# Designing a minibinder against a bacterial N-acetyltransferase

The target is an N-acetyltransferase from Pseudomonadota, possibly one domain of a longer protein. The binder is a 71-residue minibinder.

Target sequence: MQLSIREAVAAEAEEIAAVRMAAANELTRRFGLGLWSSTTTTNAVMLAMKHGRVIIATHGPVIVGTLTLSKRKPWAIDKSYFTRVKTPIYLTNMAITPHAQSQGVGRALLADADVRTRTWPGGAGRAIRLDAFDADAGAGGFYERCGYRERGRIVFKSAPLIYFERLLPPNAA

Starting binder: MILEMFYDKDTGNSIFFIYDDDDDEEKIKAKFKDDNIVELIYPDGTIKTFHIYKKEKLDDSEVVIYYTERI

Folding the sequences together gives this model.
């Protein structure tokens, strides 16, 4: 499989929302209704593009995966759990279309995120921070296999979460 | 399984080669020339030539990164 990874444009927001919905629906099919059973609108993706960088992986003309990188800290993250760094970058909205799962798309998106964070406009990012559901439906094992380190477990508004961090050396790229 | 990433410094975009036994006829082909030049050959016959200025292996993810610039 070959992937192209780039920043999305506004015209792609509807397809990106469909990828996020398909991934959420697959988790619901596998694990039942839960916190992962959220909906995503085209407008929610457009808002993510305004406040962050929506990254897509394409296989030919088809979007097969997405994530969002932002300097904006998510409400669910308590930064005191993470290594103090000058420029942390937050990863949200990771989703891979069900038919492309377990084929390296996620690893490719995270490797691209490393390089994009190290080359961040206006100043290199020094860490990637994220939260995942602390549940069988959560992707915690995947992030560990990709070199992320667990930083803590919390409950945020009744949602059990695991914090993960990837530290990035300042002289990369 | 090893992933090869070709990072394009001029665009900030990347192409990933995920090596399975997949005979996809619509593959981009990477042809390494000399120590630090790669040609990406597209299915339509378009050739893009890049200078490799850095190579990195991500320890935990089995990814090799070629940092490139268009020439």
């Amino acid at each position: 499989m070959q992937l192209s990874i780039r920043e999305a444009v506004a015209a792609e927001a509807e397809e990106i929302a469909a990828v996020r919905m398909a991934a959420a629906n697959e988790l619901t099919r596998r694990f039942g209704l839960g916190l992962w059973s959220s909906t995503t609108t085209t407008n929610a993706v457009m808002l993510a593009m305004k406040h962050g960088r929506v990254i897509i992986a394409t296989h030919g003309p088809v979007i097969v995966g997405t994530l969002t990188l932002s300097k904006r800290k998510p409400w669910a993250i308590d930064k005191s759990y993470f290594t103090r760094v000058k420029t942390p970058i937050y990863l949200t909205n990771m989703a891979i279309t069900p038919h492309a799962q377990s084929q390296g798309v996620g690893r490719a998106l995270l490797a691209d995120a490393d390089v994009r964070t190290r080359t961040w406009p206006g100043g290199a990012g020094r860490a990637i921070r994220l939260d995942a559901f602390d549940a069988d439906a959560g992707a915690g094992g995947f992030y560990e296999r990709c070199g992320y380190r667990e930083r803590g477990r919390i409950v945020f508004k009744s949602a059990p979460l695991i914090y993960f961090e990837r530290l990035l050396p300042p002289n990369a790229a | 399984m090893i992933l090869e990433m070709f990072y394009d410094k001029d665009t900030g975009n990347s192409i990933f080669f995920i090596y399975d036994d997949d005979d996809d006829e619509e593959k981009i082909k990477a042809k390494f020339k000399d120590d630090n030049i790669v040609e990406l050959i597209y299915p339509d016959g378009t050739i893009k030539t890049f200078h490799i200025y850095k190579k990195e292996k991500l320890d935990d993810s089995e990814v090799v990164i070629y940092y490139t610039e268009r020439i």

The site combines the target's first strand, M1 to E7, with helical residues including R107, A108, A111, D112, V115 and R118. It offers an exposed strand edge, a small greasy patch and several charges. The binder's second strand paired with that edge through backbone hydrogen bonds to the target's M1, L3 and I5. Its L3, M5, F16, L58 and V63 covered the patch around A108 and A111, while its E56 formed a salt bridge with R118.

Every structure and every shift in binding described here was computed, not measured. Each round altered the parent, meaning the best design so far.

## 1. Y7F

The replacement was Y7F, on the binder's first strand. It came out behind in the prediction, so the starting design remained the parent. Both Y7 and F7 rested against the target's V115, so the listed packing does not explain the loss. The only chemical difference is the tyrosine hydroxyl, which may have helped in a way the contacts don't show.

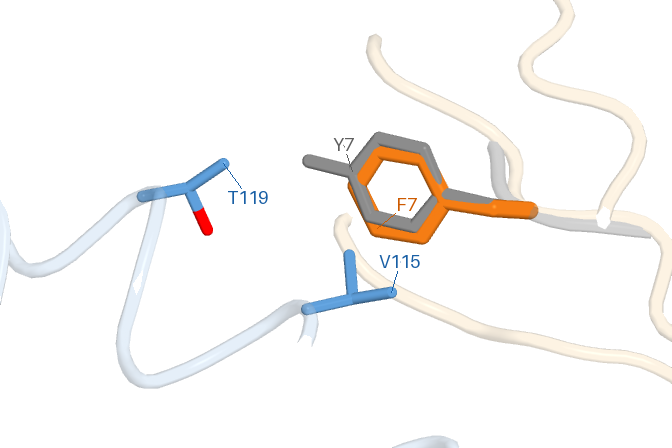
Close-up of Y7F, with the old side chain in gray, the new one in orange and the target's V115 and T119 in blue. In every panel, a dashed line is a polar contact in that particular model; the discussion ignores those that don't recur across predictions.

## 2. L3T

Next came L3T, also on the binder's first strand. It was predicted to impair binding severely, and the parent stood. L3 had covered the target's R107 and A108; T3 kept no steady contact with the target. Threonine is smaller and more polar, which probably left this greasy spot poorly filled.

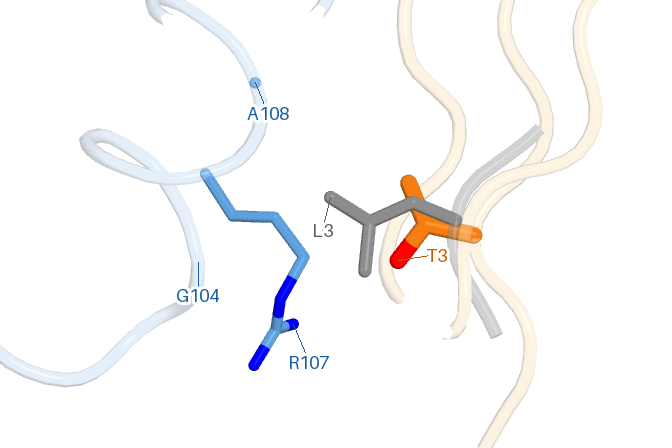
Close-up of L3T, with the target's G104, R107 and A108.

## 3. S14E

This round placed a glutamate on the binder's second strand, S14E. The variant fell far behind in the prediction and was not kept. In the parent, S14 paired with the target's I5 through the backbone and hydrogen-bonded to D112. The model could not place the variant reliably, so its contacts are unknown, but a negative side chain near the target's D112 would likely be repelled.

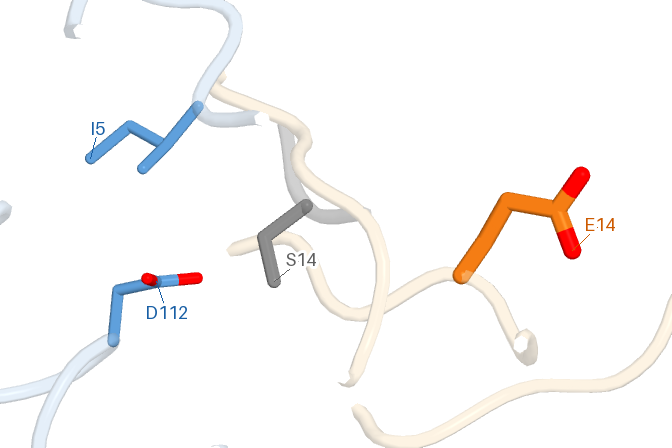
Close-up of S14E, laid onto the earlier design's pose, with the target's I5 and D112.

## 4. F16M and Y67W

Two replacements were made together: F16M on the second strand and Y67W on the sixth. The pair came out ahead in the prediction and became the new parent. M16 kept its backbone pairing with the target's L3 but touched only A108, where F16 had also reached I5, A111 and D112. W67 gave up a hydrogen bond to R118, yet lay against V115, R118 and T119. The larger aromatic surface may have helped, though the two effects cannot be separated.

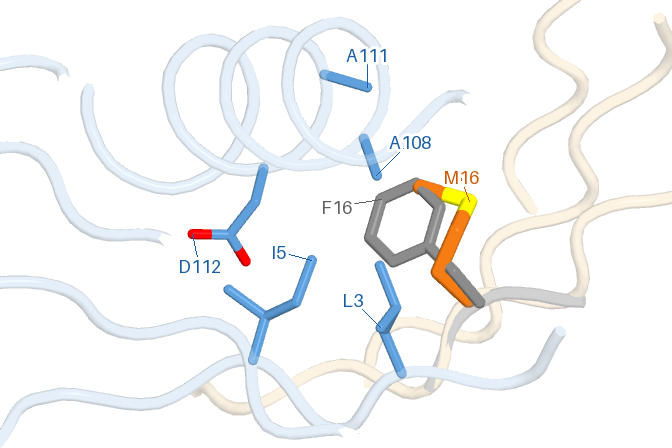
Close-up of F16M, with the target's L3, I5, A108, A111 and D112.

## 5. I28Y and D59Q

Another pair followed, I28Y and D59Q, both in binder loops. It was predicted to impair binding badly, and the parent was unchanged. I28 had given a backbone hydrogen bond to the target's Q2, while D59 had only brushed R166. With no dependable pose for the variant, neither replacement can be singled out. The bulk of tyrosine may have been hard to fit.

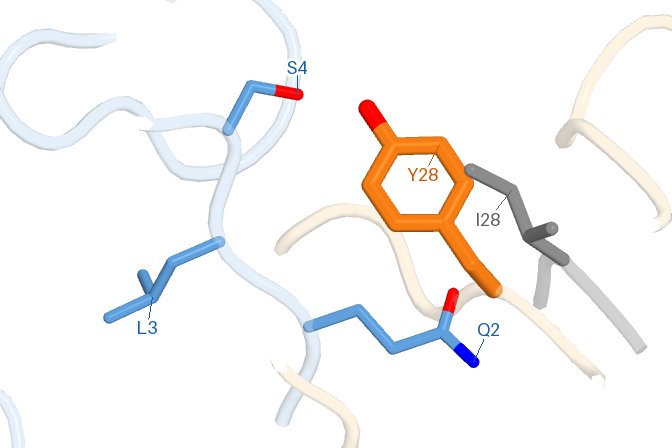
Close-up of I28Y, laid onto the earlier design's pose, with the target's Q2, L3 and S4.

## 6. M16V

Position 16 was revisited with M16V. The prediction put it level with the parent, which was retained. V16 held the backbone pairing with the target's L3 and the contact with A108, and added one with I5. Both side chains are hydrophobic, which probably explains why they were interchangeable here.

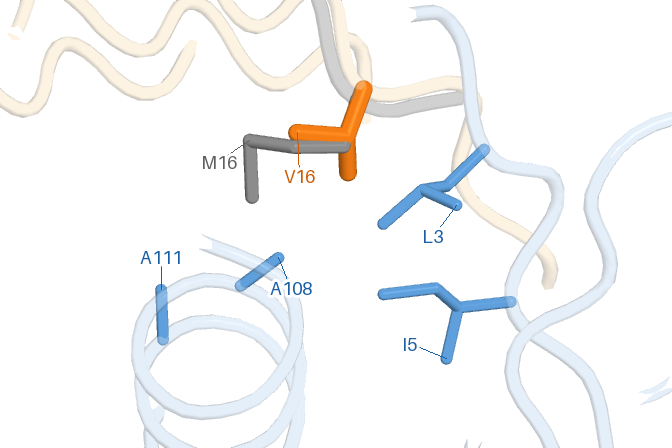
Close-up of M16V, with the target's L3, I5, A108 and A111.

## 7. K54Y

The replacement was K54Y, on the binder's fifth strand. Predicted binding was essentially unchanged, and the parent stayed. K54 had sat near the target's R118, positive beside positive. Y54 removed that clash of charge but made no steady contact of its own, and the binder's L3 lost its contact with A108. Any relief in charge may simply have been too small to matter.

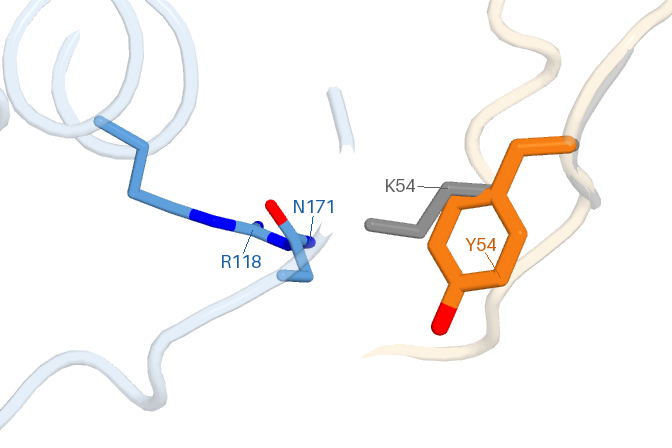
Close-up of K54Y, with the target's R118 and N171.

## 8. M1K and I18V

Two replacements came together, M1K at the binder's start and I18V on its second strand. The pair landed far behind in the prediction and was dropped. The binder's M1 had rested on the target's Q103 and G104; I18 had covered M1, L3 and G104 while pairing with M1 through the backbone. The variant had no trustworthy pose. Trading a greasy methionine for a charged lysine looks the more disruptive step, but the result belongs to the pair.

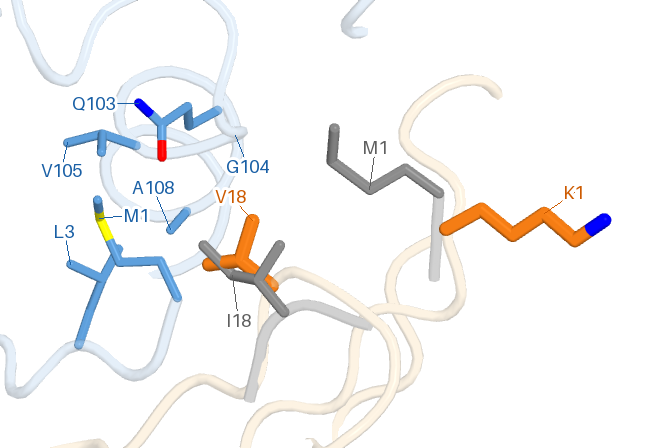
Close-up of M1K and I18V, with the target's M1, L3, Q103, G104, V105 and A108.

## 9. F17Y

Here F17, on the binder's second strand, became tyrosine: F17Y. It was predicted to impair binding strongly, leaving the parent in place. Y17 still lay against the target's Q2 and even gained a hydrogen bond to it. The contacts therefore do not account for the drop; the added hydroxyl may carry a cost they fail to show.

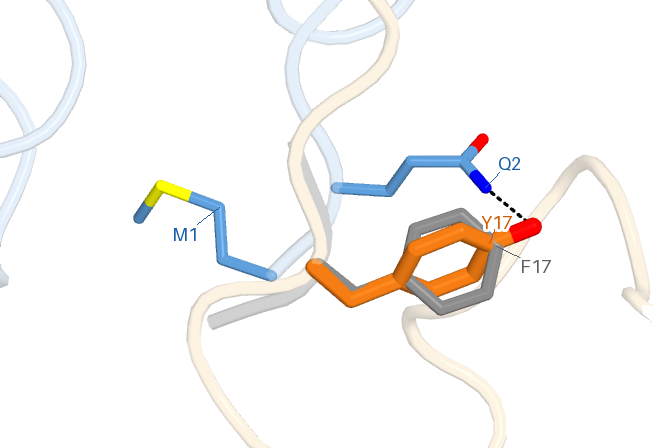
Close-up of F17Y, with the target's M1 and Q2.

## 10. I28Q

Loop position 28 was changed again, this time alone, as I28Q. The variant fell far behind in the prediction, and the parent held. The backbone hydrogen bond to the target's Q2 disappeared and the binder settled in a shifted pose. Y7 gained a hydrogen bond to D112, but M5 lost V115 and the binder's M1 left Q103 and G104. A polar glutamine seems a poor substitute for isoleucine here.

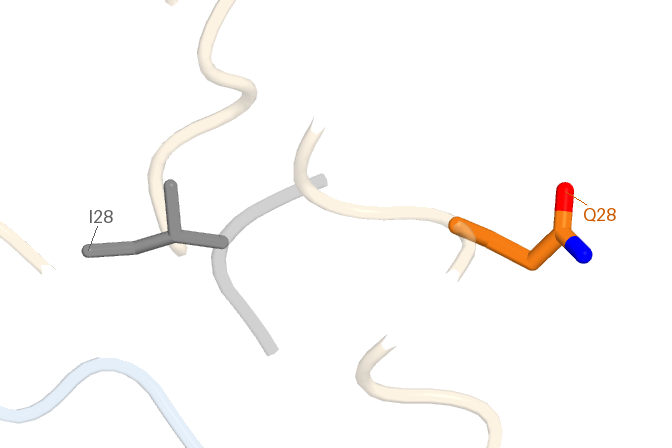
Close-up of I28Q, with the old binder laid onto the new pose and no target residue close enough to be drawn.

## 11. I15L

The replacement was I15L, on the second strand. It came out ahead in the prediction and was carried forward, joining F16M and Y67W in the parent. Both I15 and L15 only grazed the target's L3 and S4. These contacts give no reason for the gain.

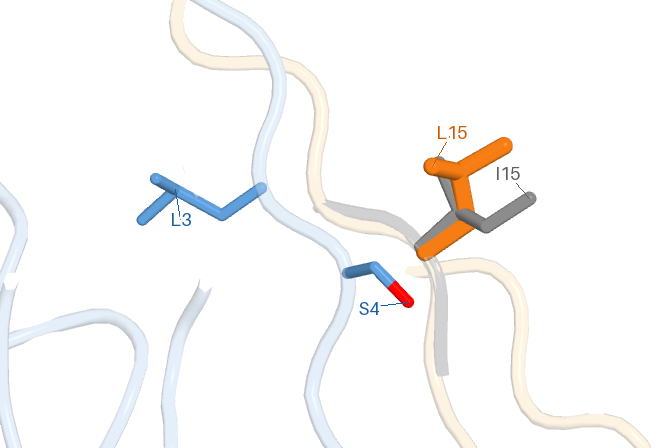
Close-up of I15L, with the target's L3 and S4.

## 12. S61L

In the loop before the sixth strand, serine became leucine: S61L. This was predicted to improve binding, and the parent now carried F16M, Y67W, I15L and S61L. S61 had made no steady contact in the previous parent. L61 lay against the target's L110, A111, C146 and R166, with a backbone hydrogen bond to R107. The larger hydrophobic side chain probably buried surface that serine left open.

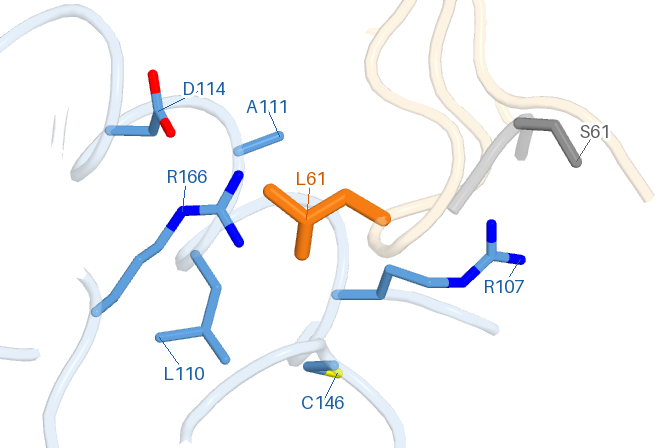
Close-up of S61L, with the old binder laid onto the new pose and the target's R107, L110, A111, D114, C146 and R166.

## 13. D60W

The neighboring loop residue was replaced in D60W. Predicted binding suffered a large loss, so the parent was kept. W60 still rested on the target's G147, but the salt bridge between D60 and R166 was gone. Losing a negative charge beside an arginine is the likeliest reason.

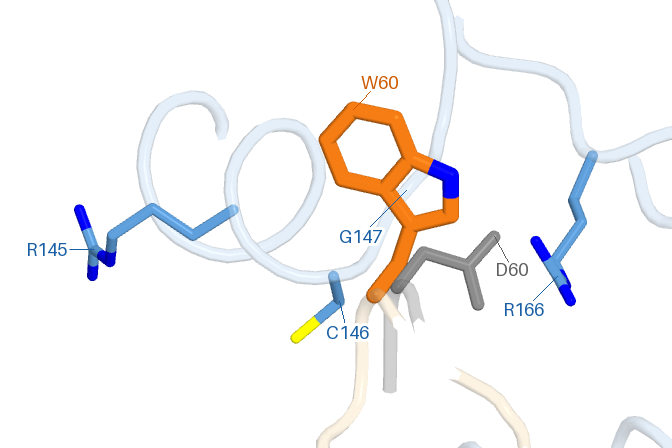
Close-up of D60W, with the target's R145, C146, G147 and R166.

## 14. F17L

Position 17 returned as F17L. It came out behind in the prediction, and the parent stood. L17 still touched the target's Q2, but the aromatic ring was lost. Together with F17Y, this suggests that the site prefers a plain ring without a hydroxyl, although the contacts alone do not prove it.

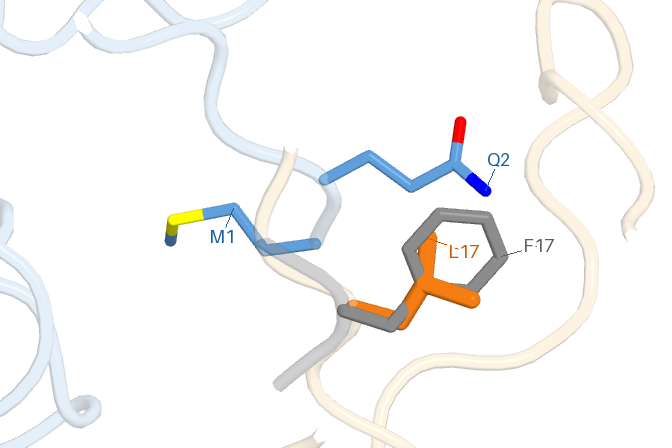
Close-up of F17L, with the target's M1 and Q2.

## 15. L3I and F32N

This round paired L3I on the first strand with F32N on the third. The prediction showed no real difference, and the parent was retained. I3 covered the target's R107 and A108 just as L3 had, while position 32 made no steady contact before or after. Isoleucine probably worked because it is as greasy as leucine and similar in size.

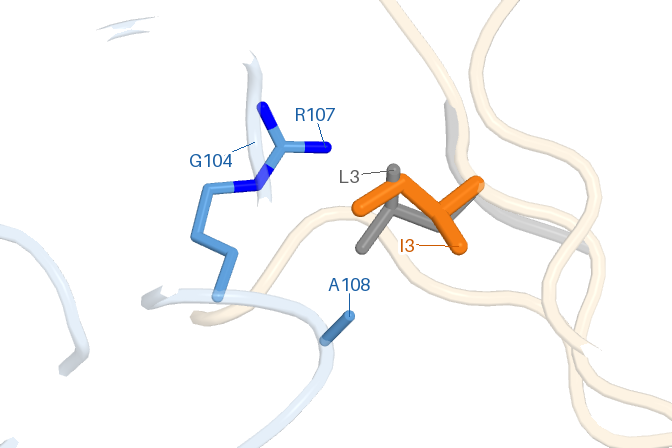
Close-up of L3I, with the target's G104, R107 and A108.

## 16. D21W

A loop aspartate became tryptophan in D21W. It was predicted to impair binding, and the parent remained. W21 gained contact with the target's M1 and Q103, where D21 had only skimmed M1. Meanwhile the binder's L3 lost A108, M16 lost I5 and Y19 lost its packing against M1. The bulky ring may have cost more nearby than it gained.

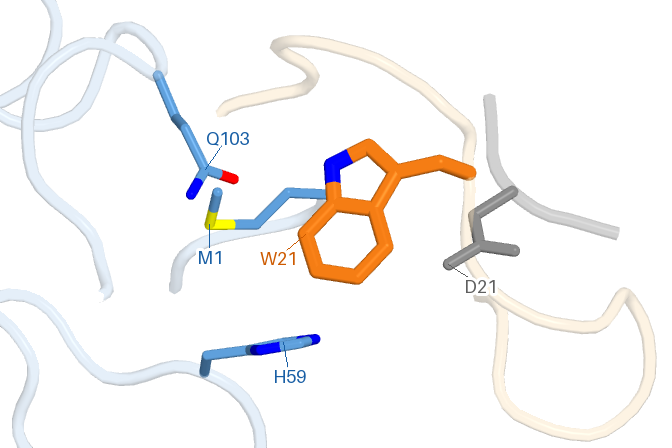
Close-up of D21W, with the target's M1, H59 and Q103.

## 17. L3I

L3I was then made by itself. It finished level with the parent in the prediction and was not adopted. I3 again covered the target's R107 and A108, although Y19 lost its contacts with M1 and Q103. The similar greasy side chain again appears to be an adequate stand-in.

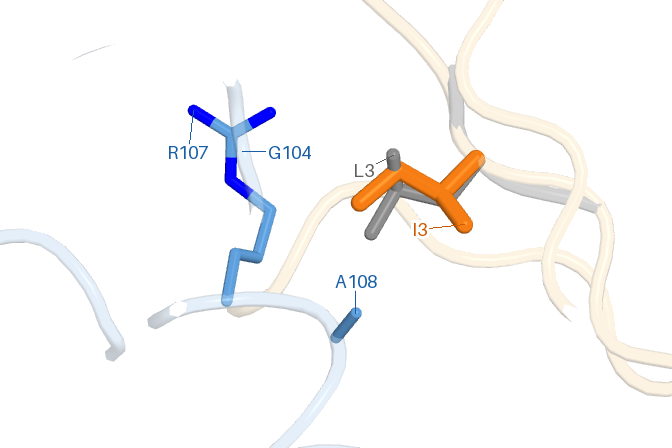
Close-up of L3I, with the target's G104, R107 and A108.

## 18. V63G

The replacement was V63G, on the sixth strand. It dropped far behind in the prediction, and the parent was left as it was. V63 had rested on the target's A111; G63 touched nothing steadily. Glycine has no side chain to fill that space, which probably explains much of the loss.

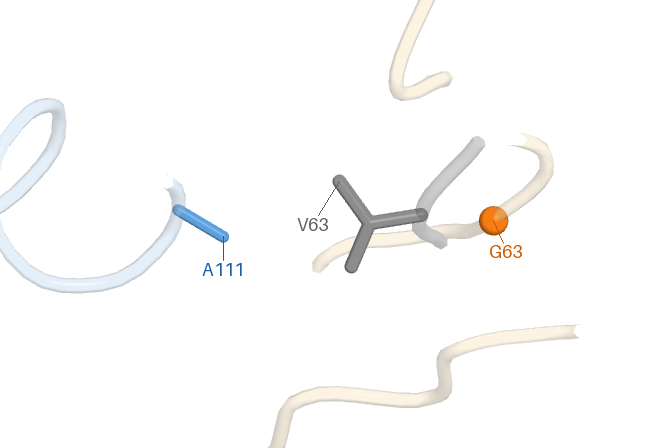
Close-up of V63G, with the target's A111.

## The final design

The best design overall was the parent from round 12, with F16M, Y67W, I15L and S61L. It was predicted to bind far better than the starting design, with a confidently modelled interface.

Final binder: MILEMFYDKDTGNSLMFIYDDDDDEEKIKAKFKDDNIVELIYPDGTIKTFHIYKKEKLDDLEVVIYWTERI

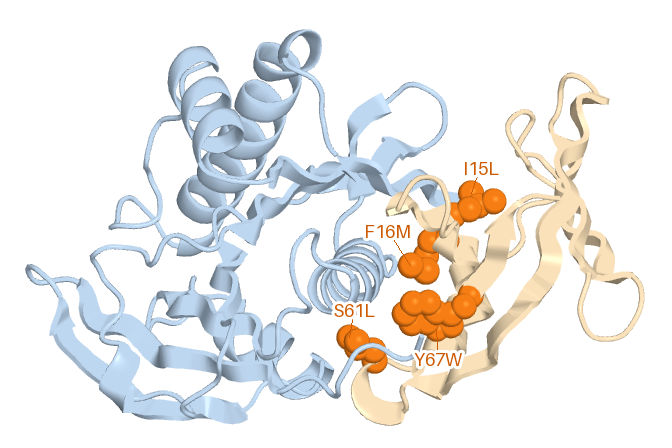
The whole final complex, with the target in pale blue, the binder in pale orange and the side chains that differ from the start as orange spheres.

## What this target wants from a binder

The predictions favor a greasy core over the target's helix. Position 3 wants leucine or isoleucine, not threonine; position 63 wants valine rather than glycine; position 61 gains from leucine. Position 16 accepts methionine or valine. Tryptophan at 67 looks promising, but it was tested only alongside F16M.

Along the target's first strand, the predictions favor phenylalanine at 17, over both tyrosine and leucine, and serine at 14, where glutamate would face D112. Isoleucine at 28 is best kept: glutamine failed alone, and tyrosine failed alongside D59Q. Leucine at 15 helped for no visible reason, and M1 and I18 are safest left alone, since they were changed only together.

Charge matters at position 60, where an aspartate should face R166. Tyrosine is preferred at 7, and tryptophan is best avoided at 21. Position 54 looks tolerant, since removing its lysine near R118 changed little.